# Side-chain changes in an antibody directed at a bacterial peroxiredoxin

The target is a bacterial peroxiredoxin, possibly a single domain of it. The binder is an antibody Fv of 226 residues.

Target sequence: MEKWVLQVMTGENWEHVLMMVKQNLERVDLKVVALGKAVVPLFAPGKVRQAMEEAVANGLNLEICTVSMEGAGLSGAELPKGATAQPGLVAISEARQQGYTYFVVA

Starting antibody: VH: EVQLVESGGGLVQPGGSLRLSCAASGFTFSDYGMSWVRQAPGKGLEWVASIIPAVDEIDYADSVKGRFTISADTSKNTAYLQMNSLRAEDTAVYYCARDSNYGFALDLWGQGTLVTVSS VL: DIQMTQSPSSLSASVGDRVTITCRASQDISDLLAWYQQKPGKAPKLLIYSADSLESGVPSRFSGSGSGTDFTLTISSLQPEDFATYYCQQTFKKPGTFGQGTKVEIK

Here is the predicted structure of the unmutated complex.
Amino acid sequence: MEKWVLQVMTGENWEHVLMMVKQNLERVDLKVVALGKAVVPLFAPGKVRQAMEEAVANGLNLEICTVSMEGAGLSGAELPKGATAQPGLVAISEARQQGYTYFVVA
Amino acid sequence: EVQLVESGGGLVQPGGSLRLSCAASGFTFSDYGMSWVRQAPGKGLEWVASIIPAVDEIDYADSVKGRFTISADTSKNTAYLQMNSLRAEDTAVYYCARDSNYGFALDLWGQGTLVTVSS
Amino acid sequence: DIQMTQSPSSLSASVGDRVTITCRASQDISDLLAWYQQKPGKAPKLLIYSADSLESGVPSRFSGSGSGTDFTLTISSLQPEDFATYYCQQTFKKPGTFGQGTKVEIK
């Protein structure tokens, strides 16, 4: 099974990310790491949070950058169901060292 | 107090070596990436190398690959740049900088250390 | 590598002027652009990240805009301490390349 890690850094790209997840989650070991402004939509009620919680329930590994959360004033905020948090650069590097193919979704 | 302090710059002949240090304090060193950026006299900024200390992931600019080695000691909160086979065009102020985890901007910079490569 | 081109290379302005500096990327970098200020003999200082997000402690007279390939730094009312060289940097992918700089001088 192929292994992909998607780096998501802008909130404008969640539509493209969701499309990639929908198309590939059943056949790819898929990790999404949210950094920068991209963390913000994950903490508001809405389409992005709901879709990502559903994807996590179906096997997506969602990691959210703790440094980005702090910068956005979201320290201590409740994560999307099933998501995890750690420094985003560390998460991406760990995935690459574990053989994940690295993609930047701009 | 959150800061980065470089040391180790100086005068060296072409072909020589220097080791730069970047001491970090006031933040969790292993949560960030660290970069070296240089500035030749009267010139702009040039990225040189970066490391993610927690996982030892390293990248180099093509101009220094094979000659420079970046490393880190997380127990000492310090990054290093070993510079070998130095050339006149390596003459610059060398800054260390902390890589932000949101947008990869360099949000904290040291004061810089001067490296002069001259006969 | 992604090339970053700043314009103008230098400008002269008076205190109170509105100053605009532009930066163009050789490819689409989304909003992943940073702006830095550097005074002579000093390290660069981050002003703006992600095109339009103001770094903590930076005066509100600084603002950024743009997405894709074209970006702008604006100083709404230039102050004496704002005479410096300004750099953009794409933060989309490594190597995070810098523009050549724009020197803002007193008229």
């Amino acid at each position: 099974m192929e292994k992909w890690v998607l780096q998501v850094m802008t909130g404008e790209n969640w539509e493209h990310v969701l499309m990639m997840v929908k198309q590939n989650l059943e056949r790819v070991d898929l990790k999404v790491v949210a950094l920068g402004k991209a963390v913000v939509p994950l903490f508001a009620p809405g389409k992005v949070r709901q879709a990502m919680e559903e994807a996590v329930a179906n096997g997506l590994n969602l990691e959210i950058c703790t440094v980005s959360m702090e910068g956005a004033g979201l320290s201590g905020a409740e994560l999307p169901k099933g998501a995890t948090a750690q420094p985003g650069l560390v998460a991406i590097s760990e995935a690459r060292q574990q053989g994940y193919t690295y993609f930047v979704v701009a | 107090e959150v800061q980065l302090v470089e040391s180790g710059g100086g005068l060296v002949q072409p072909g020589g070596s220097l080791r730069l240090s970047c001491a970090a304090s006031g933040f969790t060193f292993s949560d960030y990436g660290m970069s070296w950026v240089r500035q030749a006299p009267g010139k702009g900024l040039e990225w040189v190398a970066s490391i993610i200390p927690a996982v030892d992931e390293i990248d180099y600019a093509d101009s220094v690959k094979g000659r420079f080695t970046i490393s880190a000691d997380t127990s000492k909160n310090t990054a290093y740049l070993q510079m070998n086979s130095l050339r006149a065009e390596d003459t610059a102020v060398y800054y260390c900088a902390r890589d932000s985890n949101y947008g990869f901007a360099l949000d904290l910079w040291g004061q810089g250390t001067l490296v002069t490569v001259s006969s | 590598d992604i090339q970053m081109t700043q314009s103008p290379s230098s400008l002269s302005a008076s205190v109170g002027d509105r100053v605009t500096i532009t930066c163009r990327a050789s490819q689409d970098i989304s909003d992943l652009l940073a702006w830095y200020q550097q005074k002579p003999g000093k390290a660069p200082k981050l002003l703006i990240y992600s095109a339009d997000s103001l770094e903590s402690g930076v005066p509100s007279r600084f603002s950024g805009s743009g997405s894709g390939t074209d970006f702008t730094l604006t100083i709404s009312s230039l102050q004496p301490e704002d005479f410096a060289t300004y750099y953009c940097q794409q933060t989309f992918k490594k190597p995070g390349t810098f523009g050549q700089g724009t020197k803002v001088e007193i008229k």

The site centres on the helix from Gly88 to Gln97. Nearby lie helical Lys37, Val67 and Ser68, strand residues Gln7, Cys65, Tyr102 and Val104, and loop residues including Met9 and Leu35. Antibody residues carry H: or L: for the heavy or light chain, each numbered sequentially, and unprefixed residues belong to the target.

Each step changes the parent, the best design so far. All structures and binding effects are computed, not measured, and may be mistaken.

## H:I52Y/H:Y102W

H:Ile52 in CDR-H2 rests against Leu89, and H:Tyr102 in CDR-H3 against Gly36, Val67 and Ser68. With both enlarged, predicted affinity is much lower. No reliable binding arrangement emerges; crowding at either position is plausible.

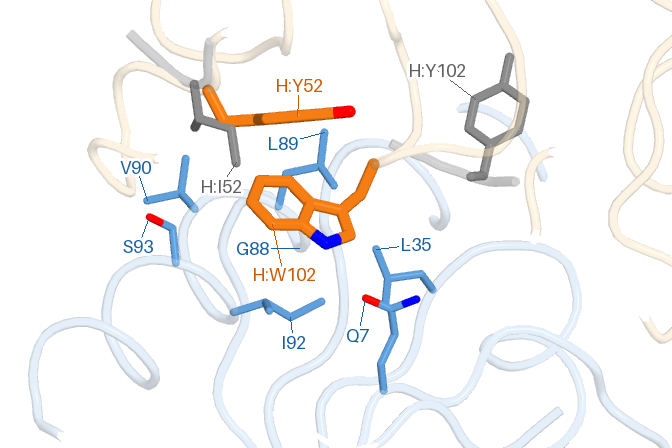
H:I52Y/H:Y102W is overlaid on the parent's pose near Leu35, Leu89 and Ser93, with old side chains gray, new ones orange and target residues blue. Each close-up shows one of several predicted models, with close polar atoms joined by dashes; the discussion ignores those that don't recur across predictions.

## H:Y32R/L:S50R

Arginines replace H:Tyr32, which contacts Val67, and L:Ser50, which touches Lys37 and shares a backbone hydrogen bond with it. The variant is far less likely to bind, by the model. Its placement is uncertain, but positive charge may suit neither a valine nor a lysine neighbour.

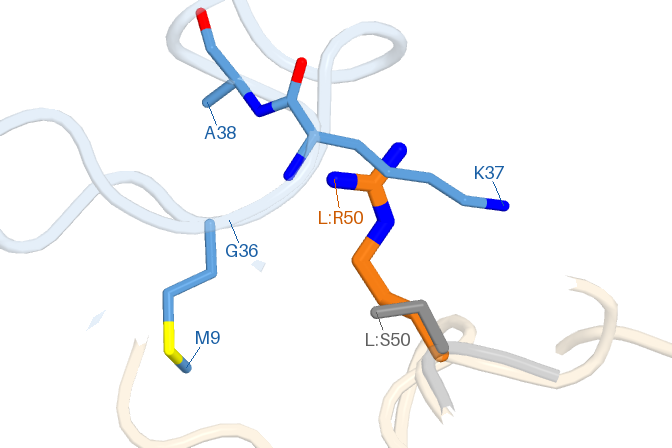
L:S50R is overlaid on the parent's pose beside Met9 and Lys37.

## H:N101H/L:K93G

H:Asn101 in CDR-H3 nestles against Cys65, Val67 and Leu89, hydrogen-bonding to the backbone of Gly88 and Leu89, with another backbone bond involving Ser68. L:Lys93 has no lasting contact. Computed binding goes down, and the complex is poorly defined. Histidine may misplace those bonds, though glycine could also loosen CDR-L3.

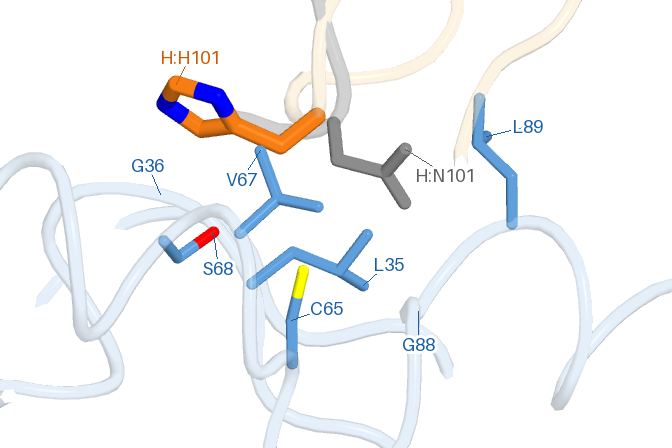
H:N101H is shown with Cys65, Val67, Gly88 and Leu89.

## H:A54F

The methyl group of H:Ala54 in CDR-H2 meets Val90. Phenylalanine here is expected to make a much weaker binder. The model finds no convincing fit, suggesting too little room for a ring against the helix.

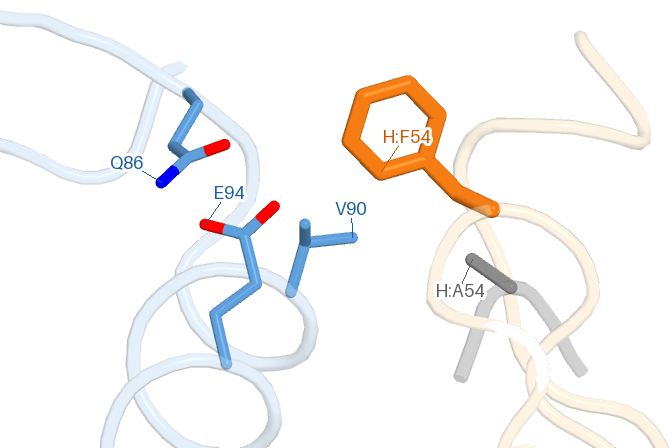
H:A54F is shown with Gln86, Val90 and Glu94.

## H:E57L

H:Glu57 hydrogen-bonds to Ser93 and forms a salt bridge with Arg96. With leucine, predicted binding is greatly reduced. No dependable structure results, but a hydrocarbon side chain can make neither interaction, which probably explains the loss.

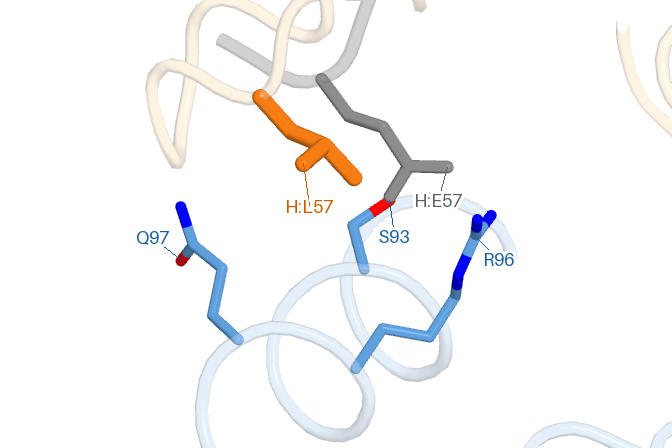
H:E57L is shown with Ser93, Arg96 and Gln97.

## H:D31V/H:V55H

H:Asp31 in CDR-H1 leans on Pro87, while H:Val55 touches Ser93 and has a backbone hydrogen bond with Gln97. Computed binding goes down sharply after the double change. Without a trustworthy arrangement, the cause cannot be assigned, and the starting design remains the parent.

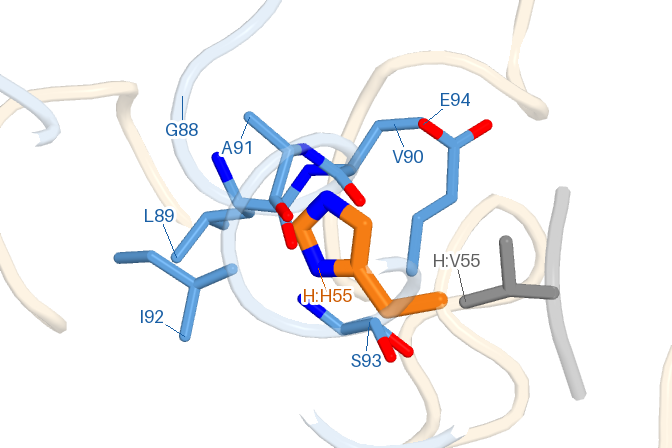
H:V55H is overlaid on the parent's pose beside target residues Gly88 to Glu94.

## L:S53D/L:K93F

L:Ser53 in CDR-L2 only grazes Lys37, and L:Lys93 has no stable partner. With aspartate and phenylalanine, predicted affinity is much higher, and this design becomes the parent.

The contacts do not explain the gain. L:Asp53 merely brushes Met9, and L:Phe93 makes no consistent contact. L:Phe92 now reaches the target's Tyr102, but the H:Glu57 salt bridge and some CDR-H3 packing disappear. A more negative light chain may suit Lys37, although neither change is tested alone.

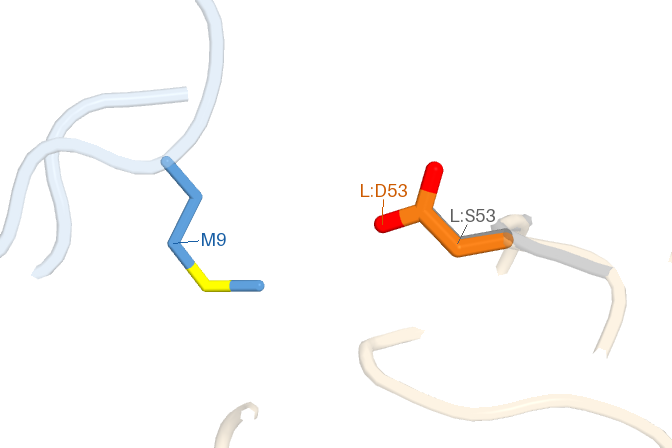
L:S53D is shown near Met9, with the old binder overlaid on the new pose.

## H:N101K

H:Asn101 still contacts Cys65, Val67 and Leu89 and bonds to the Gly88 and Leu89 backbone. A lysine variant is far less likely to bind, by the model, and has no well-defined placement. A long, charged side chain probably cannot reproduce the short amide's bonds.

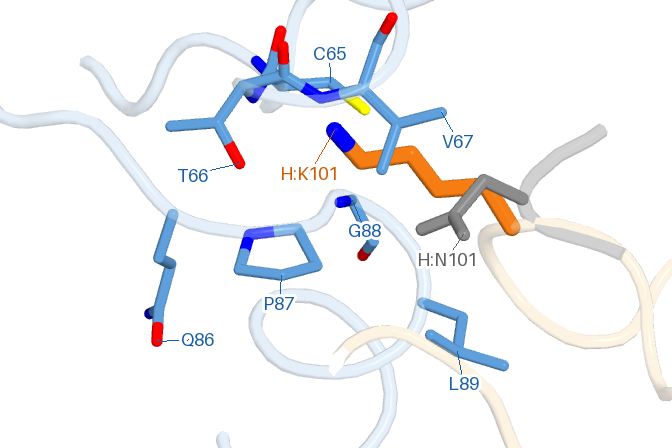
H:N101K is overlaid on the parent's pose near Cys65, Val67, Gly88 and Leu89.

## H:V55T

In the current parent, H:Val55 lies against Glu94. Threonine keeps its branched shape but exchanges a methyl for a hydroxyl. Predicted binding is improved, and the change is carried forward.

H:Thr55 touches and hydrogen-bonds to Ser93, with a backbone bond to Gln97. H:Glu57 regains Ser93 and Arg96, and L:Leu32 meets Met9 again. The hydroxyl seems to steady CDR-H2 on the polar part of the helix without adding bulk.

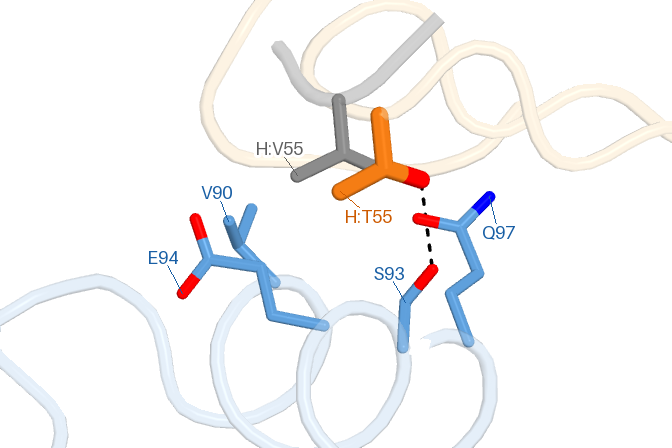
H:V55T is shown with Ser93, Glu94 and Gln97.

## H:T55V/H:N101D

This step removes the H:Thr55 hydroxyl that bonds to Ser93 and puts a charge on H:Asn101, beside Gly88 and Leu89. The result is expected to be a much weaker binder.

H:Val55 shifts toward Glu94 and Gln97, and the Arg96 salt bridge breaks. H:Asp101 retains Val67 but bonds to Leu89 only backbone to backbone. Reverting to valine presumably costs something, and a carboxylate among nonpolar neighbours may cost more.

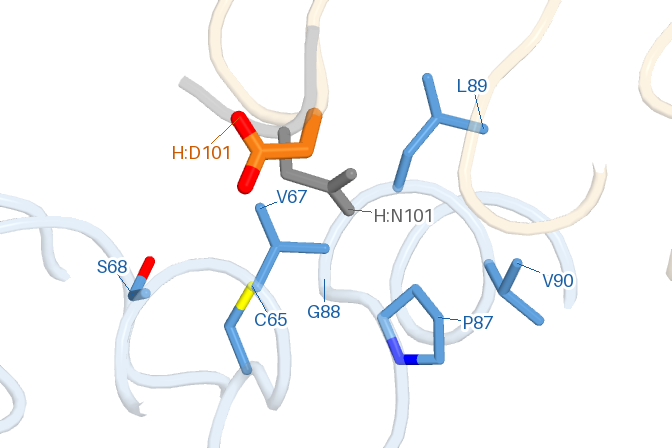
H:N101D is shown with Val67, Gly88 and Leu89.

## H:D99I

H:Asp99 in CDR-H3 makes only glancing contact with Leu89. With isoleucine, computed binding goes up, giving a new parent.

H:Ile99 sits against Leu89, and H:Phe104 gains Gln7 and Leu35 while leaving Ile92. H:Asn101 stops packing against Leu89 but keeps its hydrogen bonds. Covering leucine with a fitting nonpolar group probably avoids the cost of stripping water from a charge.

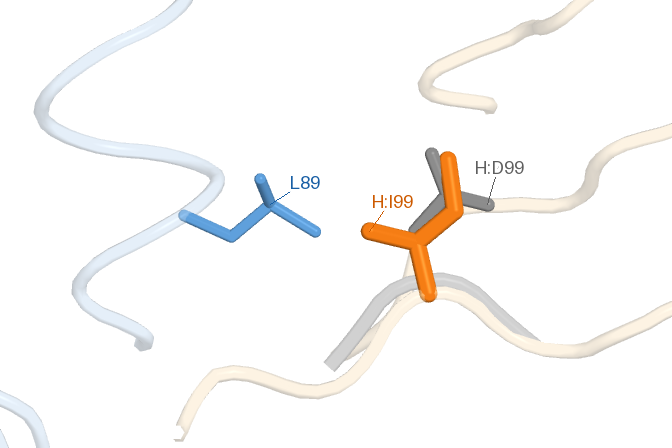
H:D99I is shown with Leu89.

## H:N101F

Phenylalanine replaces the H:Asn101 amide, which lies against Cys65 and Val67 and bonds to the helix backbone. Predicted affinity is much lower.

The ring contacts Leu35, Cys65, Val67 and Leu89, while H:Phe104 trades Gln7 and Leu35 for Ile92, Arg96 and Tyr102. Broader packing apparently cannot repay the lost hydrogen bonds.

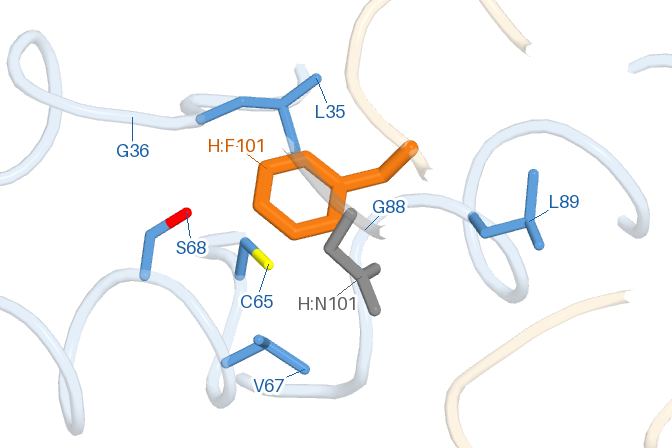
H:N101F is shown with Leu35, Cys65, Val67 and Leu89.

## H:G33I/L:L32T

H:Gly33 just reaches Leu89, and L:Leu32 in CDR-L1 covers Met9 and Val104. Enlarging the former and shortening the latter leaves predicted binding greatly reduced, with no credible complex. Either crowding in CDR-H1 or lost hydrophobic cover could be responsible.

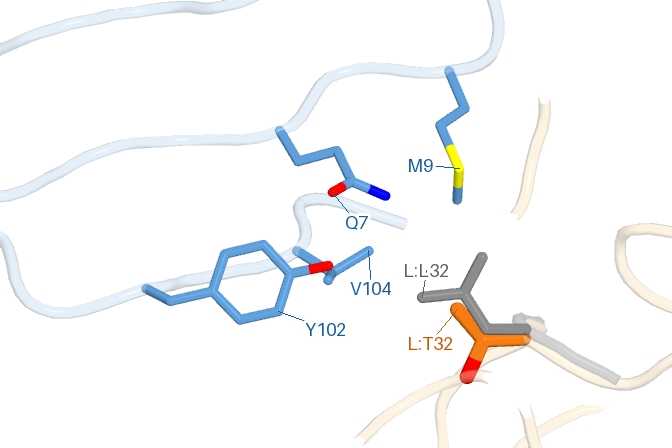
L:L32T is overlaid on the parent's pose near Met9 and Val104.

## H:N101Y/L:F92L

Tyrosine replaces H:Asn101 beside Gly88 and Leu89, and leucine replaces L:Phe92, which spans the target's Tyr102 and Val104. Computed binding goes down steeply.

H:Tyr101 keeps Cys65 and Val67 without the backbone bonds, and L:Leu92 reaches only Tyr102. Both losses may contribute.

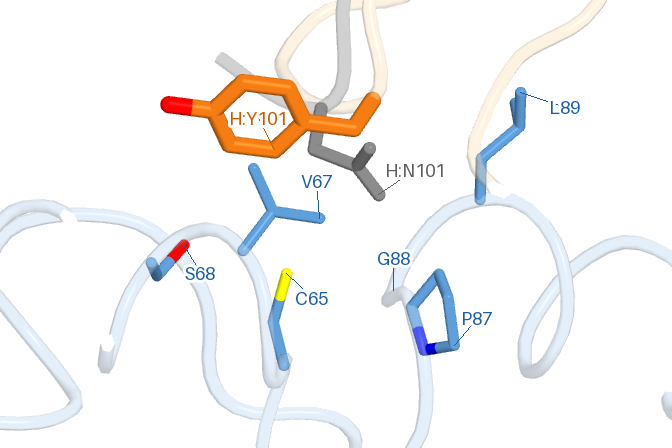
H:N101Y is shown with Cys65, Val67, Gly88 and Leu89.

## H:N101I/L:L32Y

H:Asn101, bonded to the helix backbone, becomes nonpolar, while L:Leu32, over Met9 and Val104, becomes aromatic. By the model, this variant is far less likely to bind.

L:Tyr32 keeps both partners and adds a hydrogen bond to Gln7. H:Ile101 contacts Cys65, Val67 and Leu89 without bonding, and H:Ile52 and H:Ile99 lose Leu89. Given the earlier single changes, removing the asparagine is the likelier cause.

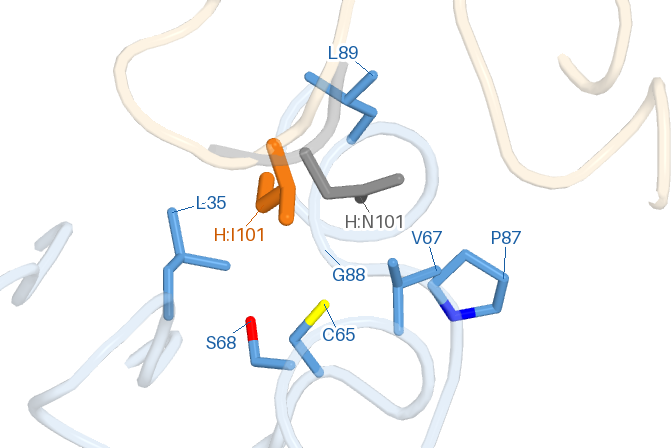
H:N101I is shown with Cys65, Val67 and Leu89.

## H:T55V/H:I99E

Valine replaces H:Thr55 at Ser93, and glutamate replaces H:Ile99 at Leu89. Predicted affinity is lower.

H:Val55 again faces Glu94 and Gln97, H:Glu57 loses Ser93 and Arg96, and H:Glu99 scarcely meets Leu89. The pair roughly undoes the chemistry of two earlier gains, so both may matter.

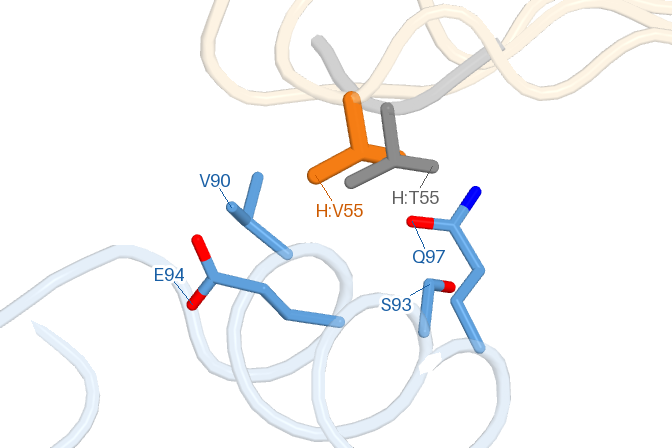
H:T55V is shown with Ser93, Glu94 and Gln97.

## H:T55R

H:Thr55 bonds to Ser93 and Gln97, with acidic Glu94 close by. Arginine here is expected to give a weaker binder.

H:Arg55 forms a salt bridge with Glu94, bonds to Gln97 and touches Val90 and Ser93. However, H:Ile52 loses Ser93, H:Ala54 loses Val90, H:Glu57 loses Arg96, and H:Asp31 approaches the like-charged Glu70. The long side chain seems to win its contacts by displacing its neighbours.

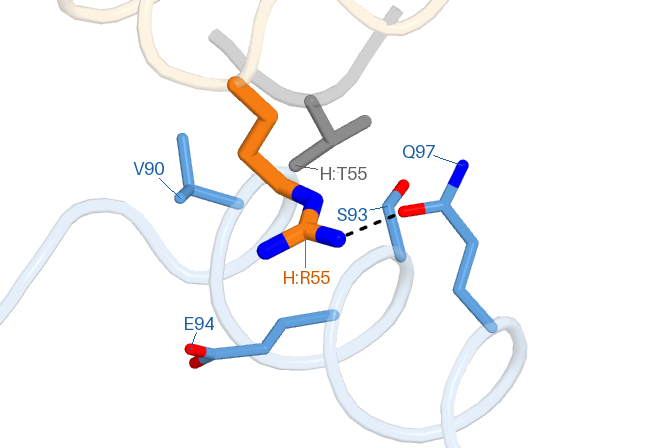
H:T55R is shown with Val90, Ser93, Glu94 and Gln97.

## H:I99L/H:G103V

H:Ile99, against Leu89, becomes its isomer, and H:Gly103, which skims Met9, gains a side chain. Predicted binding is greatly reduced.

H:Leu99 hardly reaches Leu89, H:Val103 finds no steady partner, and the Arg96 salt bridge is lost. Isoleucine's branching may fit better, or CDR-H3 may need glycine's flexibility.

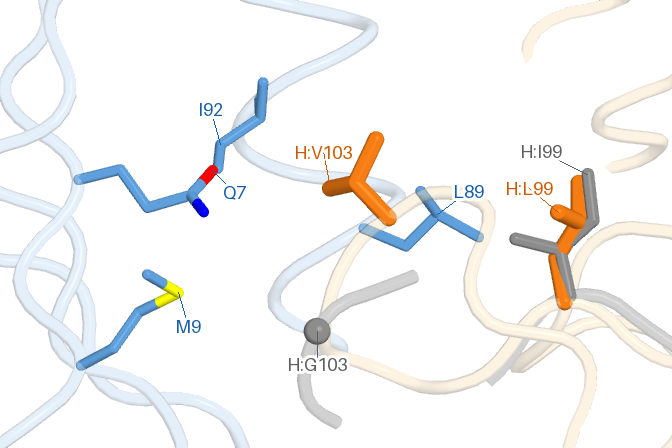
H:I99L/H:G103V is shown with Gln7, Met9, Leu89 and Ile92.

## The resulting design and the target's preferences

The best design carries H:V55T/H:D99I/L:S53D/L:K93F. Its predicted affinity is much higher than the starting design's, and its interface is modelled with confidence, now including a salt bridge from L:Asp53 to Lys37.

Its sequence: VH: EVQLVESGGGLVQPGGSLRLSCAASGFTFSDYGMSWVRQAPGKGLEWVASIIPATDEIDYADSVKGRFTISADTSKNTAYLQMNSLRAEDTAVYYCARISNYGFALDLWGQGTLVTVSS VL: DIQMTQSPSSLSASVGDRVTITCRASQDISDLLAWYQQKPGKAPKLLIYSADDLESGVPSRFSGSGSGTDFTLTISSLQPEDFATYYCQQTFFKPGTFGQGTKVEIK

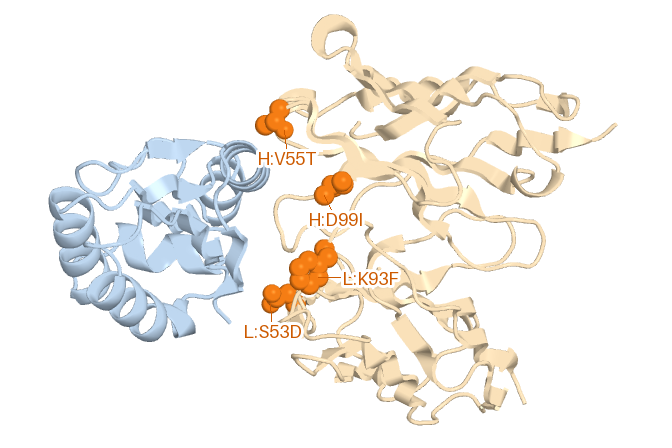
The whole complex is shown with the target pale blue, the binder pale orange and the changed side chains as orange spheres.

The predictions favor asparagine at H:101, where a compact, neutral amide bonds to the Gly88 and Leu89 backbone; every design replacing it fares worse. Leu89 appears to want close nonpolar cover, supplied by H:Ile52, H:Ile99 and H:Phe104. Along the helix, the model prefers a small H:Ala54 at Val90, a short hydroxyl-bearing H:Thr55 at Ser93 and an acidic H:Glu57 near Ser93 and Arg96.

On the light chain, hydrophobic L:Leu32 and L:Phe92 cover Met9, Tyr102 and Val104, and acidic L:Asp53 faces Lys37, though the evidence here comes only from paired changes. The predictions argue against bulk at H:54 and H:55, charge beside Leu89, and extra packing bought at the expense of well-placed hydrogen bonds.